Researcher: The target is the bacterial glycine cleavage system H protein: MSNPNLKFARTHEWVLSEGETAKVGISDFAVKELTDLVFMQLPGVGSEMKVGEVFGEVESVKAVSDLYGPVSGTVAAVNSELPGNLQWLSDDPFGKGWIAEIKLADRKELEALMSQDEYVKFCESQAH

The starting nanobody, numbered sequentially along its chain, is: EVQLVESGGGLVQPGGSLRLSCAASGRTFNIVEMGWFRQAPGKGRELVASIAKFLGLTYYPDSVEGRFTISRDNAKRMVYLQMNSLRAEDTAVYYCAAVENVGAKPDYDYWGQGTQVTVSS

In silico complex, binder last:
Amino acid sequence: MSNPNLKFARTHEWVLSEGETAKVGISDFAVKELTDLVFMQLPGVGSEMKVGEVFGEVESVKAVSDLYGPVSGTVAAVNSELPGNLQWLSDDPFGKGWIAEIKLADRKELEALMSQDEYVKFCESQAH
Amino acid sequence: EVQLVESGGGLVQPGGSLRLSCAASGRTFNIVEMGWFRQAPGKGRELVASIAKFLGLTYYPDSVEGRFTISRDNAKRMVYLQMNSLRAEDTAVYYCAAVENVGAKPDYDYWGQGTQVTVSS
């Protein structure tokens, strides 16, 4: 039974919507593939997130990965403790691992994203 | 806005190899996935390989797995398809395609003109 408010982008960001706001993070699949995380750049509070545009980055010992806006909105809050607690991305990726909370500009953009079940199937197709 | 140009197709014997190239130009920074599709006569287009911007993760359907390899050279803005152990059923027009959209829709946003691959004795 998947959470209908939890959606995923092809670029591995998750969105957990609650009314007119949403929290955004990176998926457990992406964290696992990146391995040991060493750096994260958060977006600025008050900045604009736009679907398909870079809003931050994460770095592991293996690679640097850009974070792409899964939806559009204004950044209302950021998890300011997260860069000092990167283990949260591994330990609690959908909870303490939240990156930004946004005020959604267009709730219809959520309809373009994958459900959790669709995302699991997508990730299985990427396992080479 | 993004242009894709394939090359490297031709005639090859069964069991042979070919390497296809795809040159990307234009506003390529937002491309999050590239892929190769093929279309045999009388059939629809089918995906035969893809490569994601995220960690370079690749996908292959069962029909080509182990025989085809997708790779990229970001500095040259090139994507390649190495095709080994070619069979007659691999005969098709091969298309390079690119994704700019982060959503779930299966459609690629940009397409090349295609390059013919013919596997025949």

Modeller: All structures and binding effects here are model predictions, so experiments might show something different.

Researcher: Give me a call on p.Asn101Glu/p.Val102Ile in the binder's CDR3: keep, cut, or indifferent?

Modeller: Cut; predicted binding worsens sharply. At the start, Asn101 grazes target Arg10, while Val102 rests against target Ala9 and hydrogen-bonds to Arg10, backbone to backbone. The variant has no reliable placement, so contacts cannot explain the loss.

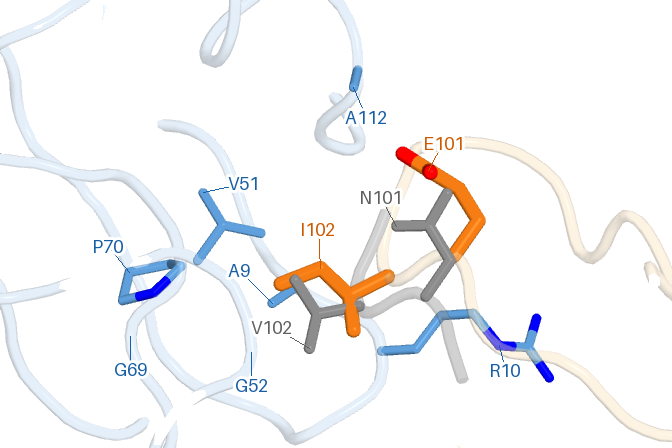
Binder p.Asn101Glu/p.Val102Ile near target Ala9 and Arg10, with old side chains gray, new ones orange and target residues blue. The close-ups each come from a single predicted structure, whose polar contacts are dashed; the discussion ignores those that don't recur across predictions.

Researcher: With p.Phe54Leu/p.Val99Tyr, is the binder predicted to become less sticky?

Modeller: Yes, far less sticky in the model. CDR2's Phe54 nestles among target His12, Ala30, Glu33, Leu34 and Ser65; CDR3's Val99 skims target Arg10. Losing the ring or crowding that arginine could matter, but the new pose is uncertain.

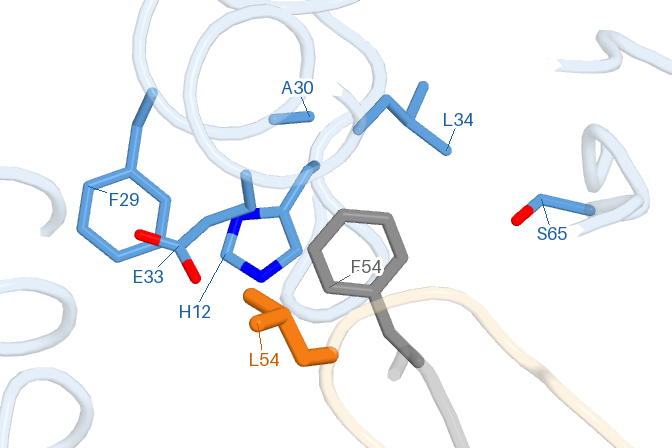
Binder p.Phe54Leu among target His12, Ala30, Leu34 and Ser65.

Researcher: Would p.Val32Ile/p.Leu57Phe hurt the binder's modelled grip?

Modeller: No, it is predicted to improve it, making this the baseline. CDR1's Ile32 meets target Thr11 and Tyr68, as valine does. In CDR2, Leu57 touches only target Phe29, whereas Phe57 also reaches target Glu33, Gln126 and His128. The broader ring plausibly helps, though neither substitution is isolated.

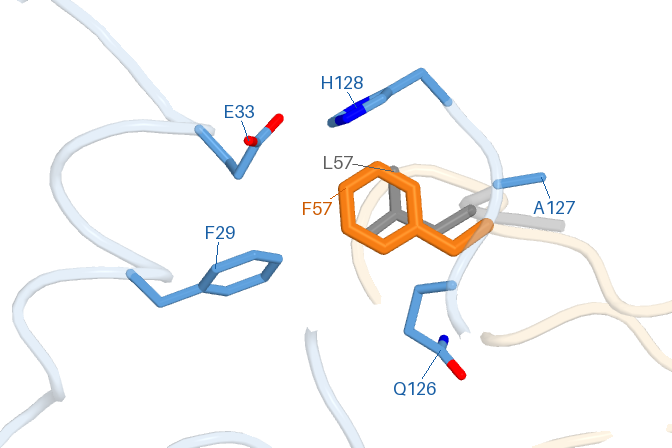
Binder p.Leu57Phe beside target Phe29, Glu33, Gln126 and His128.

Researcher: Keep, cut, or indifferent on p.Lys53Glu/p.Phe57Ile, both in CDR2?

Modeller: Cut; computed binding is much worse. Lys53 forms a salt bridge with target Asp66 and a hydrogen bond with target Tyr68. Glutamate loses both and may repel the aspartate. Ile57 gives up target Glu33 and His128, and binder Thr58 loses a backbone bond to target Ala127.

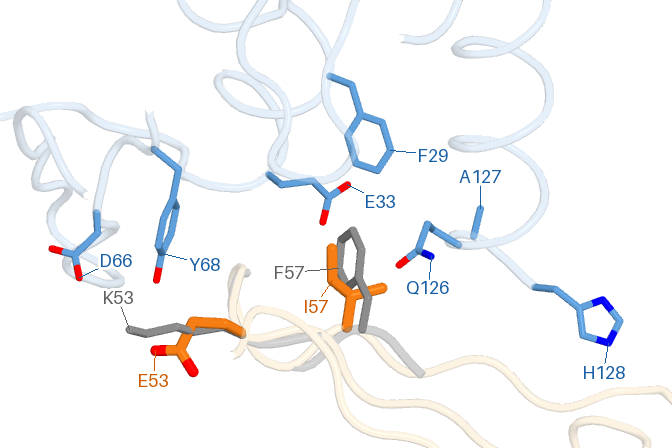
Binder p.Lys53Glu/p.Phe57Ile with target Phe29, Asp66 and Tyr68.

Researcher: Does p.Gly103Asp/p.Pro106Trp in CDR3 lower the expected stickiness?

Modeller: Yes, the predicted drop is large. Gly103 lightly touches target Arg10, Ala112 and Leu113, and Pro106 leans on that arginine. No dependable pose emerges; perhaps the loop needs glycine's flexibility or proline's rigidity.

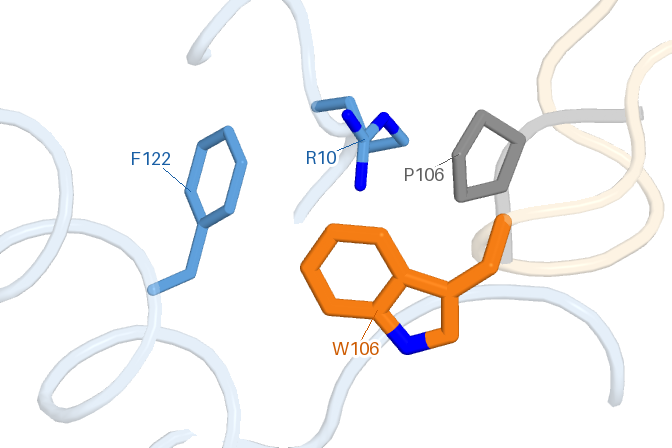
Binder p.Pro106Trp near target Arg10 and Phe122.

Researcher: Would p.Lys53Arg/p.Phe57Ser loosen the predicted grip?

Modeller: Yes, it is expected to weaken binding greatly. Arginine retains the charge that pairs with target Asp66 but changes its geometry, while serine removes the ring lying against target Phe29. Without a trustworthy pose, the cause stays open.

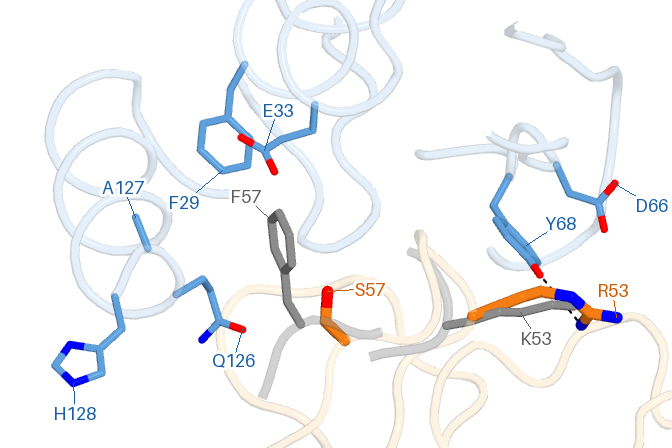
Binder p.Lys53Arg/p.Phe57Ser with target Phe29, Asp66 and Tyr68.

Researcher: What is your call on p.Val102Leu/p.Gly103Leu?

Modeller: Cut; modelled binding falls steeply. Leu102 adds contact with target Val51 and Leu113, and Leu103 settles against target Ala112, but the backbone bond from position 102 to target Arg10 disappears. Extra hydrophobic contact apparently cannot compensate for disturbing the loop.

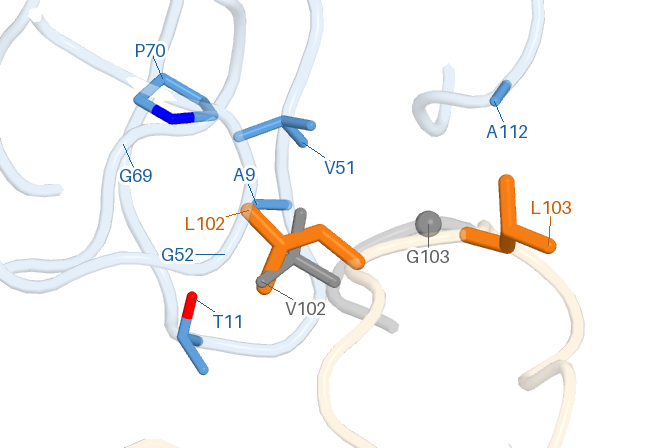
Binder p.Val102Leu/p.Gly103Leu near target Ala9, Val51, Pro70 and Ala112.

Researcher: With p.Tyr59Ala/p.Val102Thr, is the modelled binder less sticky?

Modeller: Yes, less sticky by prediction. CDR2's position 59 only brushes the target either way. Threonine resembles valine in shape but is polar, and holds no steady contact here. Binder Ala104 also loses its backbone bond to target Ala112, while binder Asn101 and Lys105 gain contacts, suggesting that CDR3 shifts.

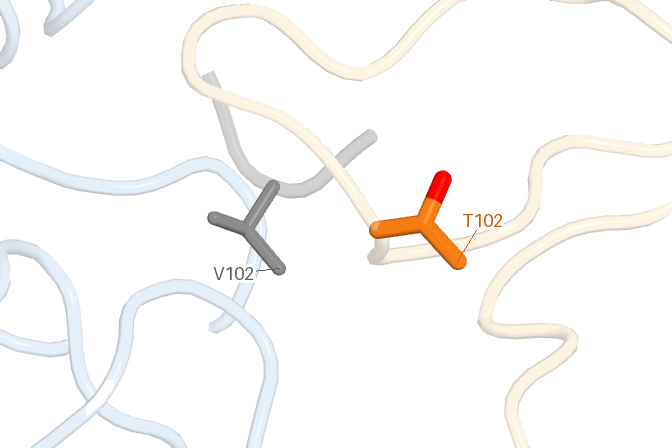
Binder p.Val102Thr, with the old binder laid onto the new pose and no target residue close enough to draw.

Researcher: Would p.Ala52Ser/p.Phe57Leu in CDR2 hurt the computed grip?

Modeller: Yes, predicted binding weakens. Either residue at 52 just grazes target Gln126. Leu57 retains only target Phe29, and binder Pro106 leaves target Arg10. This supports the value of a ring at 57, though serine could contribute.

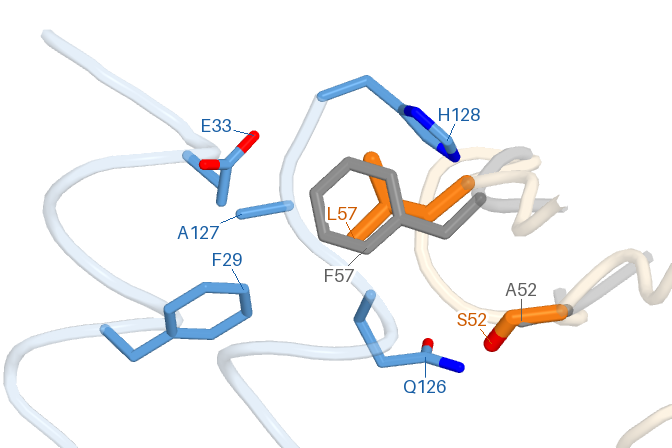
Binder p.Ala52Ser/p.Phe57Leu beside target Phe29, Gln126 and His128.

Researcher: Give me a call on the binder's p.Phe29Asp/p.Val99Asp.

Modeller: Keep; predicted binding improves greatly, and this becomes the baseline. Where Val99 has no steady contact, Asp99 forms a salt bridge with target Arg10. The backbones of binder Asn101 and Gly103 also gain hydrogen bonds to that arginine, and binder Val102 reaches target Gly52. CDR1's position 29 stays peripheral, skimming target Tyr68 and now Val54. Organizing CDR3 around the positive charge is a plausible explanation, but the substitutions arrive together.

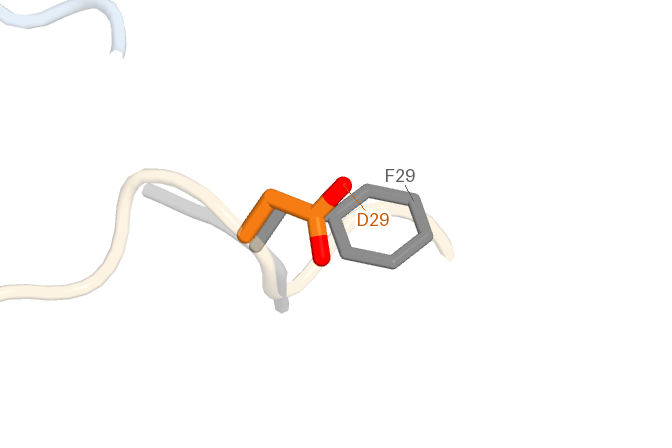
Binder p.Phe29Asp, with no target residue close enough to draw.

Researcher: Is p.Asn30Gly/p.Val102Ala expected to make it less sticky?

Modeller: Yes, much less in the prediction. CDR1's Asn30 lies against target Glu53, a contact glycine loses. Ala102 merely brushes target Ala9 and Gly52 and lacks the backbone bond to target Arg10, which binder Pro106 also leaves. Alanine may be too small to seat the loop.

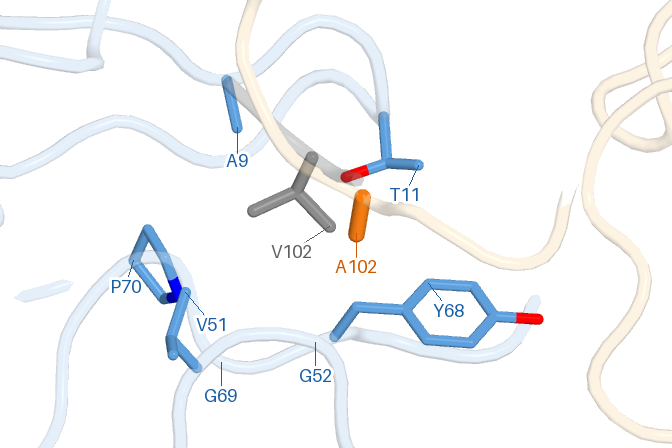
Binder p.Val102Ala near target Ala9, Thr11 and Gly52.

Researcher: Would p.Ile31Leu/p.Phe54Tyr hurt the modelled grip?

Modeller: Yes, it is predicted to weaken it severely. CDR1's Ile31 hardly meets target Tyr68, whereas Phe54 is well surrounded. Tyrosine's hydroxyl may fit poorly between target His12 and Leu34, but there is no reliable pose to confirm that.

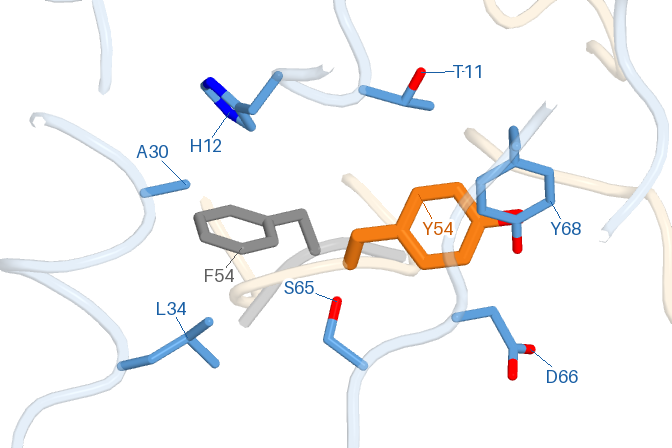
Binder p.Phe54Tyr, laid onto the earlier design's pose, among target His12, Leu34 and Ser65.

Researcher: Keep, cut, or indifferent on p.Lys53Trp/p.Phe54Ser?

Modeller: Cut; expected binding is far worse. Trp53 forfeits lysine's bonds to target Asp66 and Tyr68. Ser54 hydrogen-bonds to target Ser65 and the Asp66 backbone, but abandons target His12, Ala30, Glu33 and Leu34. These polar gains seem a poor trade for a salt bridge and aromatic packing.

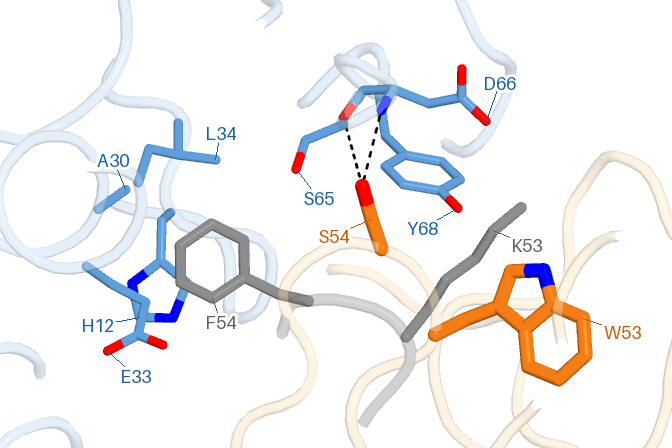
Binder p.Lys53Trp/p.Phe54Ser with target His12, Ser65, Asp66 and Tyr68.

Researcher: Does p.Ile32Thr/p.Asp99Glu reduce predicted stickiness?

Modeller: Yes, the model makes it less sticky. Thr32 still meets target Thr11 and Tyr68, and Glu99 preserves the bridge to target Arg10. CDR1 even gains hydrogen bonds, while binder Val102 trades target Gly52 for Thr11. The contacts do not clearly explain this decline.

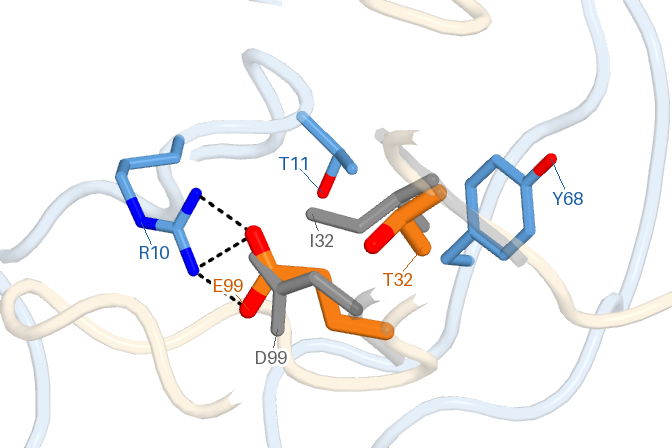
Binder p.Ile32Thr/p.Asp99Glu beside target Arg10, Thr11 and Tyr68.

Researcher: Would p.Ile31Val/p.Phe54Leu loosen the computed grip?

Modeller: Yes, predicted binding weakens greatly. Position 31 remains marginal. Leu54 keeps target His12 and Ser65 and adds Thr11, but loses the target's helical Ala30, Glu33 and Leu34. Leucine seems unable to span this site as phenylalanine does.

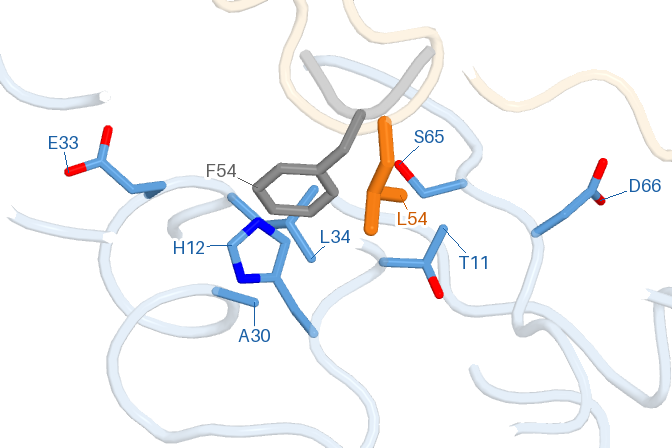
Binder p.Phe54Leu among target Thr11, His12, Ala30 and Leu34.

Researcher: What is your call on p.Thr58Val/p.Val102Leu?

Modeller: Cut; modelled binding worsens. CDR2's position 58 goes from grazing target Ala127 to sharing a backbone hydrogen bond with it. Leu102 preserves valine's contacts and adds target Tyr68 and Pro70. These gains leave the decline unexplained.

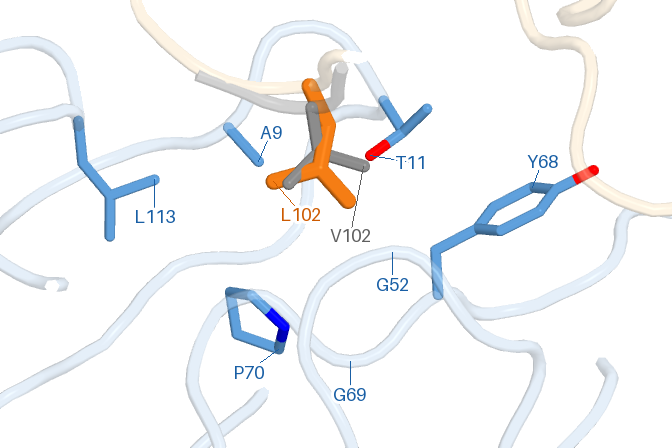
Binder p.Val102Leu near target Ala9, Gly52, Tyr68 and Pro70.

Researcher: Which design comes out best overall?

Modeller: The one carrying p.Phe29Asp/p.Val32Ile/p.Leu57Phe/p.Val99Asp, with a confidently modelled interface and far better predicted binding than the start: EVQLVESGGGLVQPGGSLRLSCAASGRTDNIIEMGWFRQAPGKGRELVASIAKFLGFTYYPDSVEGRFTISRDNAKRMVYLQMNSLRAEDTAVYYCAADENVGAKPDYDYWGQGTQVTVSS

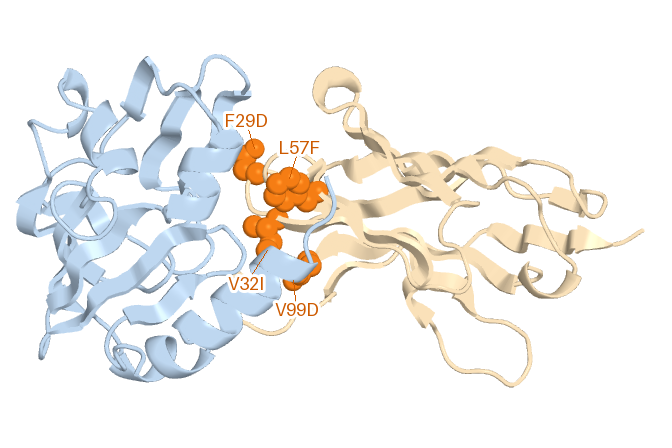
The final complex, target pale blue and binder pale orange, with side chains that differ from the start as orange spheres.

Researcher: What does this target want from a binder?

Modeller: The predictions favor surrounding target Arg10 with the binder's acidic Glu33 and Asp99, backbone hydrogen bonds from positions 101 to 103, and packing from Pro106. In CDR2, they favor positive Lys53 opposite target Asp66 and phenylalanines at 54 and 57, which join Leu55 along the target's helix. Hydrophobic Ile32 covers target Thr11 and Tyr68, compact Val102 suits target Ala9 and Gly52, and Ala104 bonds to the backbone of target Ala112.

They disfavor variants that replace either CDR2 phenylalanine or Lys53, enlarge Gly103, or alter the size or polarity of Val102, even when new contacts appear. Because every variant pairs substitutions, each single-position preference remains an inference.